Q: How can a nanobody grip a helical surface where greasy side chains lie mixed among glutamines and charged groups?

A: It has to cover the nonpolar patches while leaving the polar groups with partners, whether its own atoms or water. That is the problem posed by this site on the mitochondrial Cx9C motif-containing protein 4 from Exobasidiomycetes. All structures and outcomes here are computed, not measured, with each mutation judged by how a predicted interface responds.

Q: Here are the sequences, numbered sequentially along each chain rather than by an antibody scheme.

Target: MPSDNLDGDSPCHPHACAIQSCMQKTWDQDKCQALIDDLHRCCARFYIKKPGAATESCPLESVVRKRLKGMNEDGLLKDMEKNAK

Starting nanobody: DVQLVESGGGSVQAGGSLRLSCAASGKDQELLLMGWFRQAPGKEREGVAAGFIGWPGRYYADSVKGRFTVSLDNAENTVYLQMNSLKPEDTALYYCAATFETKDSSGRPVRYLYWGQGTQVTVSS

What holds them together at the outset?

A: In the model, binder W55 of CDR2 lies against target I19, L39 and P59, and binder F52 against target Q29 and I36. Target W27 is covered by binder F37, A50 and Y59. Binder E30, E101 and R111 form salt bridges with target K66, R67 and D30, respectively. Each variant is compared with its parent, the best design up to that point.

Q: What does R58I+R111K do?

A: It is predicted to be very damaging, and no reliable binding pose emerges. In the parent, binder R58 only grazes target Q20, while R111 in CDR3 pairs with target D30 and rests against Q33. Lysine keeps the charge but lacks arginine's broad hydrogen-bonding head, and isoleucine puts a branched, greasy group into CDR2. Either could be responsible.

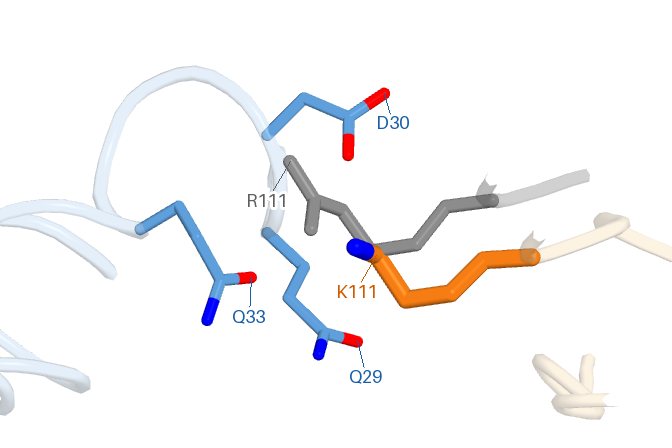
R111K near target Q29, D30 and Q33, with the old side chain gray, the new one orange and target residues blue. The close-ups each come from a single predicted structure, whose polar contacts are dashed; only those that persist from model to model count as bonds in the text.

Q: And K103I?

A: It is predicted to be harmless. Neither lysine nor isoleucine keeps a lasting contact with the target from this CDR3 position, which probably explains why the lost charge goes unnoticed. The starting design remains the parent.

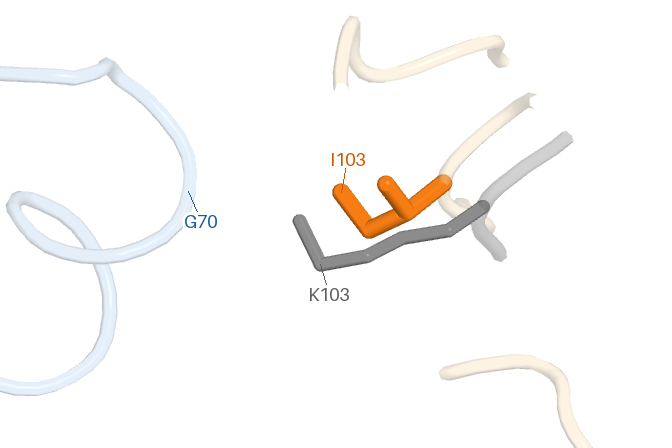
K103I, shown with target G70.

Q: What about L33I+F52L?

A: The variant ranks far lower, and the model cannot place it with confidence. Binder L33 in CDR1 and F52 in CDR2 both lean on target Q29 in the parent, with F52 also reaching I36. Shrinking one while moving the other's branch point may undo their shared fit.

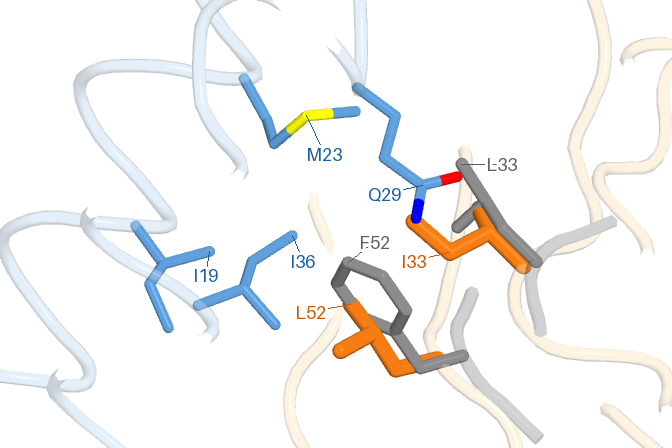
L33I+F52L among target I19, M23, Q29 and I36.

Q: What happens with F52L alone?

A: It is expected to reduce affinity, though less severely than the pair. Leucine only brushes target Q29 and I36, suggesting that this spot needs the reach and flat face of the ring. The comparison also implies that L33I adds damage, at least alongside F52L.

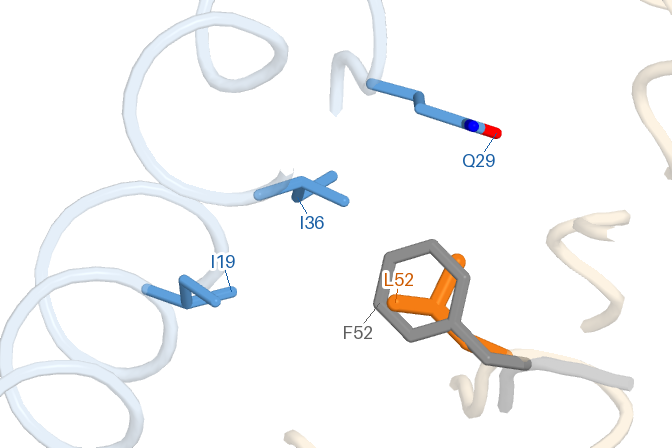
F52L with target I19, Q29 and I36.

Q: How does G57R fare?

A: It is predicted to be helpful. Glycine at this CDR2 position has no persistent contact, whereas arginine lies against target A16 and hydrogen-bonds to Q20. Its carbon stem and polar tip seem suited to this mixed surface. Neighbors engage too: the backbone of binder G54 bonds to that of target L60, and the backbone of binder R58 to target Q20. G57R is carried forward.

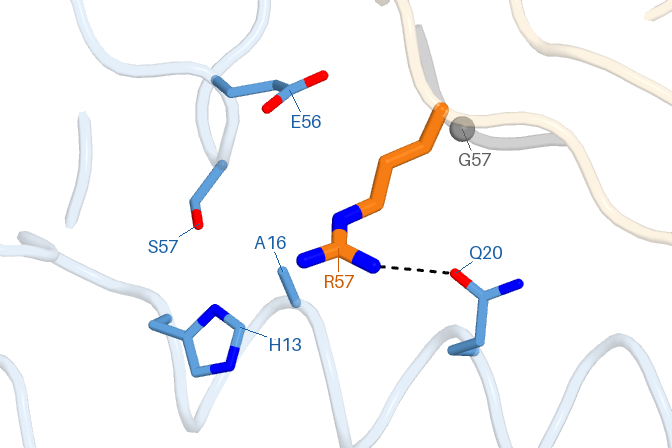
G57R beside target H13, A16, Q20, E56 and S57.

Q: What does G54K do to that parent?

A: The variant ranks lower. The lysine, in CDR2, touches target V63, but the backbone bond to L60 disappears and the new positive charge sits near target K66. Binder R57 also lets go of target A16 and Q20, and binder F52 of target M23. Repulsion and a displaced loop are plausible causes, and glycine stays.

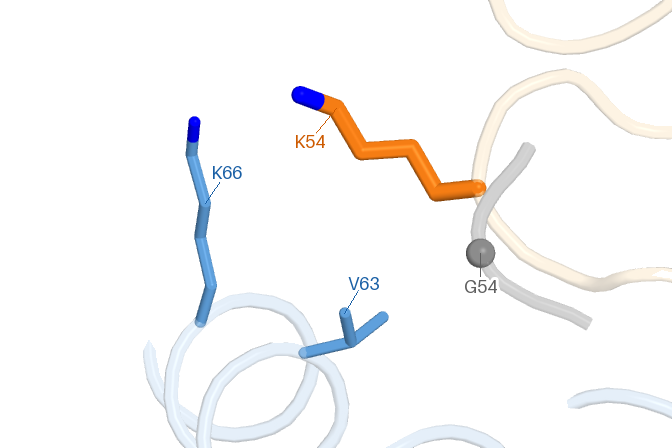
G54K near target V63 and K66.

Q: What about L32P in CDR1?

A: It is predicted to be harmful. Leucine makes only glancing contact with target Q29 and R67, and proline loses even that. Binder T99 gains a hydrogen bond to target Q29, but binder F52 and Y59 slip from target M23 and Q24, and binder R111 approaches the like-charged target R67. Proline's rigid backbone may shift the neighboring loops.

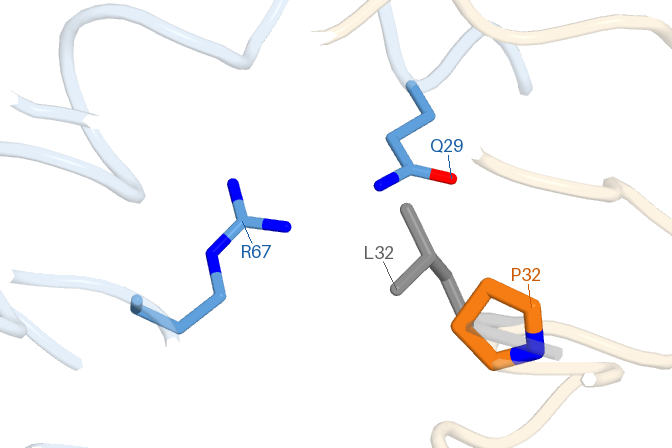
L32P with target Q29 and R67.

Q: And L32N?

A: This mutation is expected to enhance affinity. Asparagine hydrogen-bonds to target Q29, and pairing amide with amide probably suits this spot better than a loose greasy touch. Binder W55 gains contact with target I36 and H40, and binder P56 with target E56. Meanwhile, binder E30 loses a salt bridge to target R67, and binder R111 leaves target Q33. The parent becomes G57R+L32N.

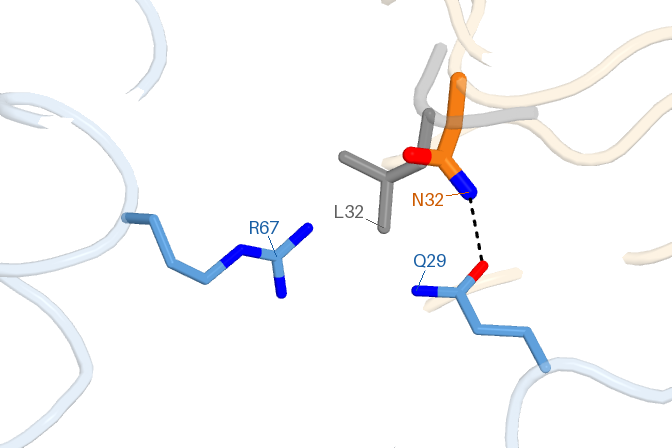
L32N with target Q29 and R67.

Q: What comes of R58I+T99I?

A: The pair is predicted to be severely damaging. Binder I99 in CDR3 sits more fully against target Q29 than threonine does, but I58 no longer makes the backbone bond to target Q20. Binder F52, P56 and Y59 also lose touch with target M23, C58 and Q24, respectively. R58I has now appeared in two large drops, which makes it a suspect, although neither variant isolates it.

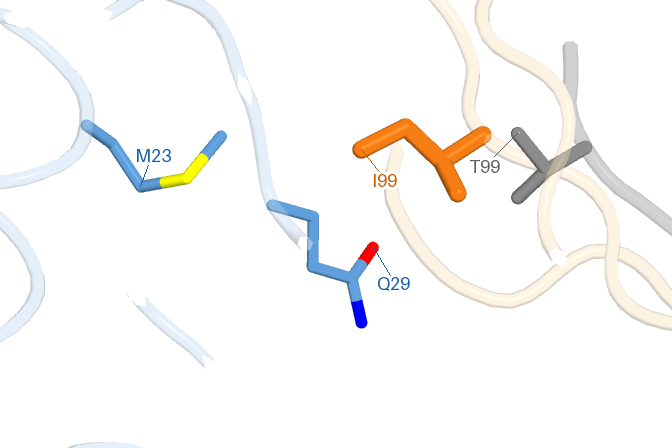
T99I near target M23 and Q29.

Q: How about N32Q+F100W?

A: It ranks lower than the parent. Glutamine preserves the hydrogen bond to target Q29, and neither aromatic residue at CDR3 position 100 holds on to the target. Binder T99 and R111 gain contacts with target Q29 and Q33, but binder W55 loses target I36 and H40, and binder P56 loses target E56. The effect may be indirect, and this variant cannot assign it to either mutation.

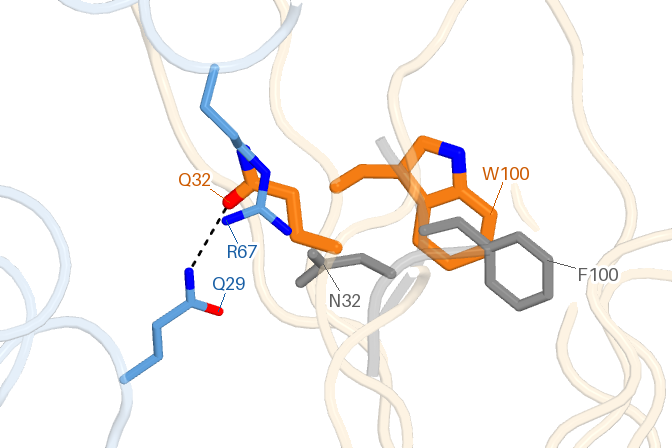
N32Q+F100W with target Q29 and R67.

Q: What is the result of Y59I+T102S?

A: The combination is predicted to be advantageous. Binder I59 in CDR2 touches the same target residues as tyrosine: Q20, M23, Q24 and W27. Position 102 in CDR3 stays clear of the target either way. Binder W55 trades target I36 and H40 for A16, C58 and a hydrogen bond to the S57 backbone, while binder A50 leaves target W27. A smaller residue at 59 may let the loop settle differently, but the credit belongs to the pair. Both join G57R and L32N in the parent.

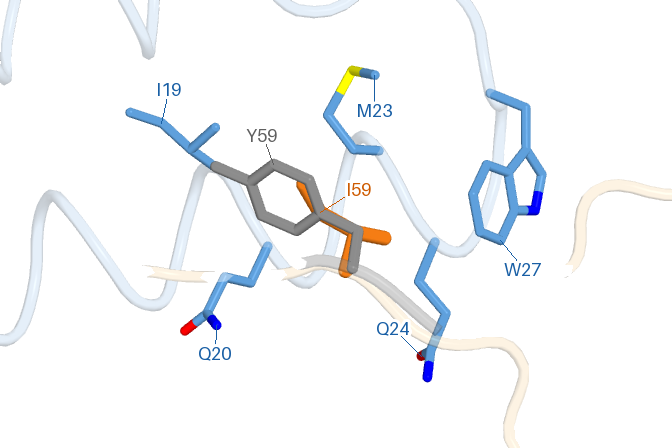
Y59I against target I19, Q20, M23, Q24 and W27.

Q: What does G54K do in this background?

A: Here it is predicted to be tolerated, with no clear gain, so it is not adopted. Lysine again exchanges the backbone bond with target L60 for contact with V63. Binder W55 swaps target C58 for Q20, and binder E30 stops resting against target K66. This time the lysine is not seen crowding K66, and binder R57 keeps its contacts, which may explain the different outcome.

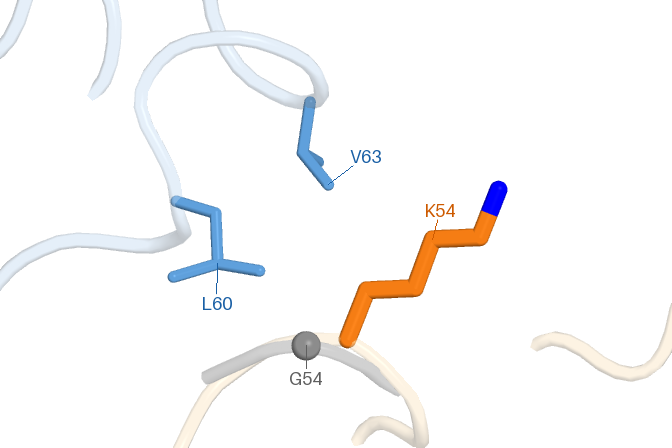
G54K with target L60 and V63.

Q: And R58Y?

A: It is expected to reduce affinity. The backbone bond to target Q20 survives, and binder L33 and T99 even gain contacts with target Q29, so the contacts do not explain the decline. Arginine may contribute through its charge or by supporting the loop's shape, and it is retained.

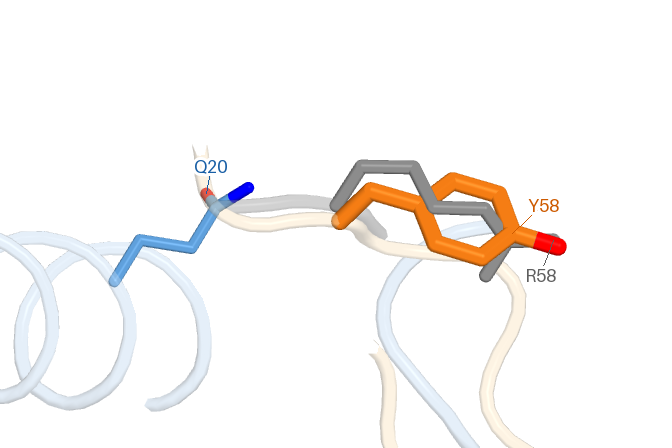
R58Y beside target Q20.

Q: What about S105G?

A: The ranking is essentially unchanged. This CDR3 position does not engage the target as serine or glycine, and the added flexibility appears to matter little. The parent stands.

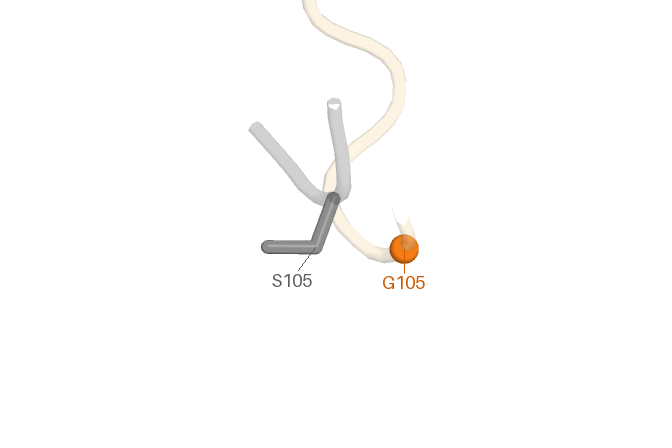
S105G, with no target residue close enough to be drawn.

Q: How does P109L compare?

A: It is predicted to be harmless. Proline here in CDR3 makes no sustained contact, and leucine merely skims target R67, probably burying too little surface to help. It is not carried forward.

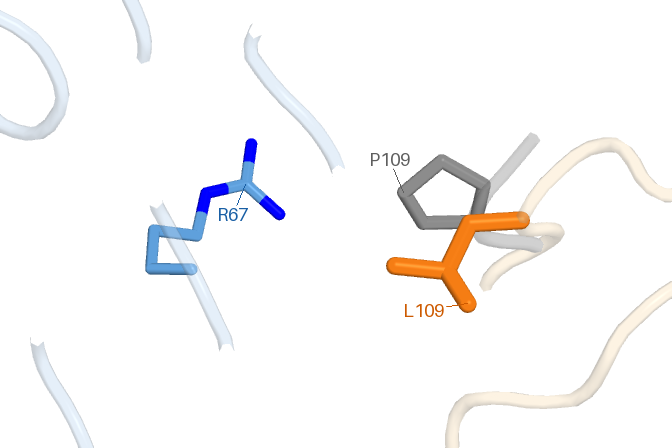
P109L near target R67.

Q: What does N32Q do on its own?

A: It ranks about level with the parent, so asparagine stays. The longer amide still hydrogen-bonds to target Q29. Binder W55 and T99 pick up contacts with target Q20 and Q29, while binder E30 lies less closely against target K66. This casts suspicion on F100W in the earlier pair, though the parent has changed since then.

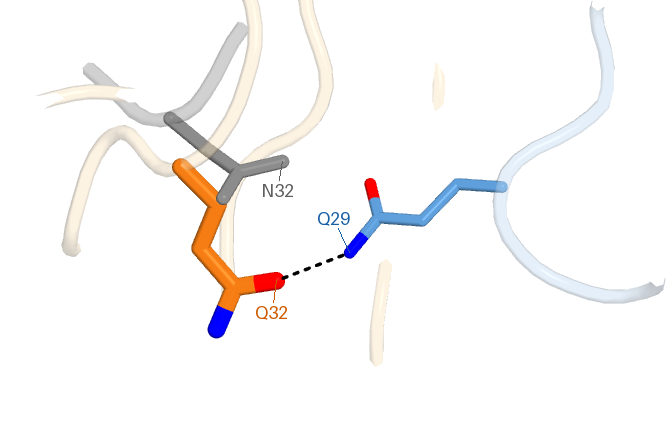
N32Q with target Q29.

Q: And P56D?

A: It is predicted to be harmful. Proline in CDR2 rests against target E56, and aspartate gives up that contact. The backbone bond from binder G54 to target L60 goes too, as does the close fit of binder E30 against target K66, despite gains at target Q29 and Q33. An acid is likely a poor neighbor for glutamate, and losing proline may also loosen the turn.

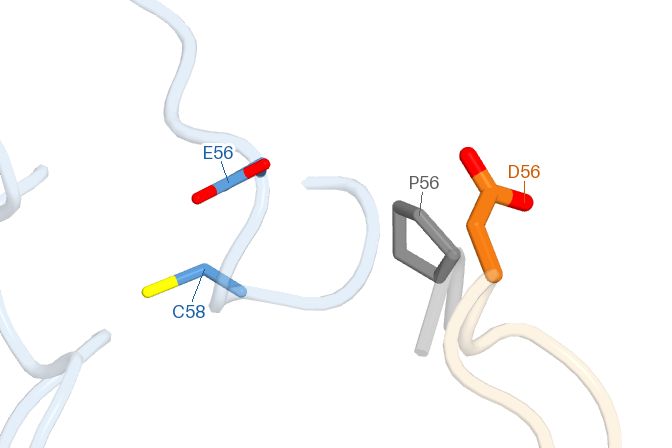
P56D near target E56 and C58.

Q: What happens with R57Y+R58H?

A: The variant ranks lower. In the parent, binder R57 hydrogen-bonds to target H13, Q20 and S57 while lying along A16 and Q20. Tyrosine covers H13, A16 and Q20 but makes none of those bonds. Binder H58 keeps the backbone bond to target Q20. Elsewhere, binder R111 nears the positive target R67, and binder E30 eases away from target K66. The lost hydrogen bonds are a plausible cause, but R58Y alone is also harmful, so position 58 may share the blame.

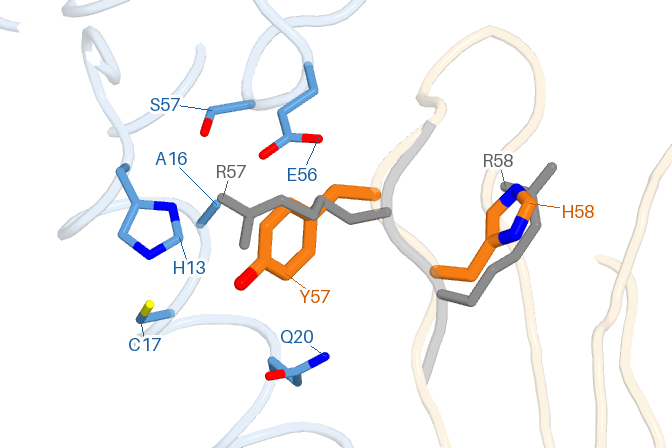
R57Y+R58H among target H13, A16, C17, Q20, E56 and S57.

Q: Which design comes out best overall?

A: L32N+G57R+Y59I+T102S. It ranks far higher than the start, and its interface is predicted with confidence, though real binding remains unknown.

Final nanobody: DVQLVESGGGSVQAGGSLRLSCAASGKDQELNLMGWFRQAPGKEREGVAAGFIGWPRRIYADSVKGRFTVSLDNAENTVYLQMNSLKPEDTALYYCAATFESKDSSGRPVRYLYWGQGTQVTVSS

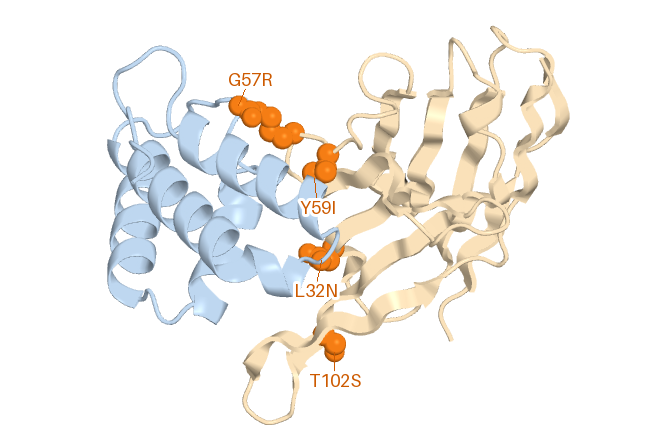
The whole final complex, with the target pale blue, the binder pale orange and side chains that differ from the start shown as orange spheres.

Q: So what does this target want from a binder?

A: The predictions favor an interface centered on CDR2, with nonpolar cover surrounded by hydrogen bonds. Binder F52 supplies a ring against target M23, Q29 and I36, and binder W55 spans target A16, I19, L39, C58 and P59. Binder I59, introduced together with S102, and framework F37 cover target W27, although neither W55 nor F37 is varied here.

For polar partners, the predictions favor arginine at binder position 57, reaching target H13, Q20 and S57, and an amide at binder position 32 for target Q29. Binder P56 and R58 are best kept. The modelled rim includes binder Y60 and D62 bonding to target Q24, and salt bridges from binder E30 to target K66 and binder R111 to target D30.

The changes to avoid are leucine at binder position 52, proline at 32, aspartate at 56 and tyrosine at 58, and every variant that replaces R58 ranks lower. Lysine at 54 is at best neutral, and the substitutions at CDR3 positions 103, 105 and 109 bring no predicted benefit.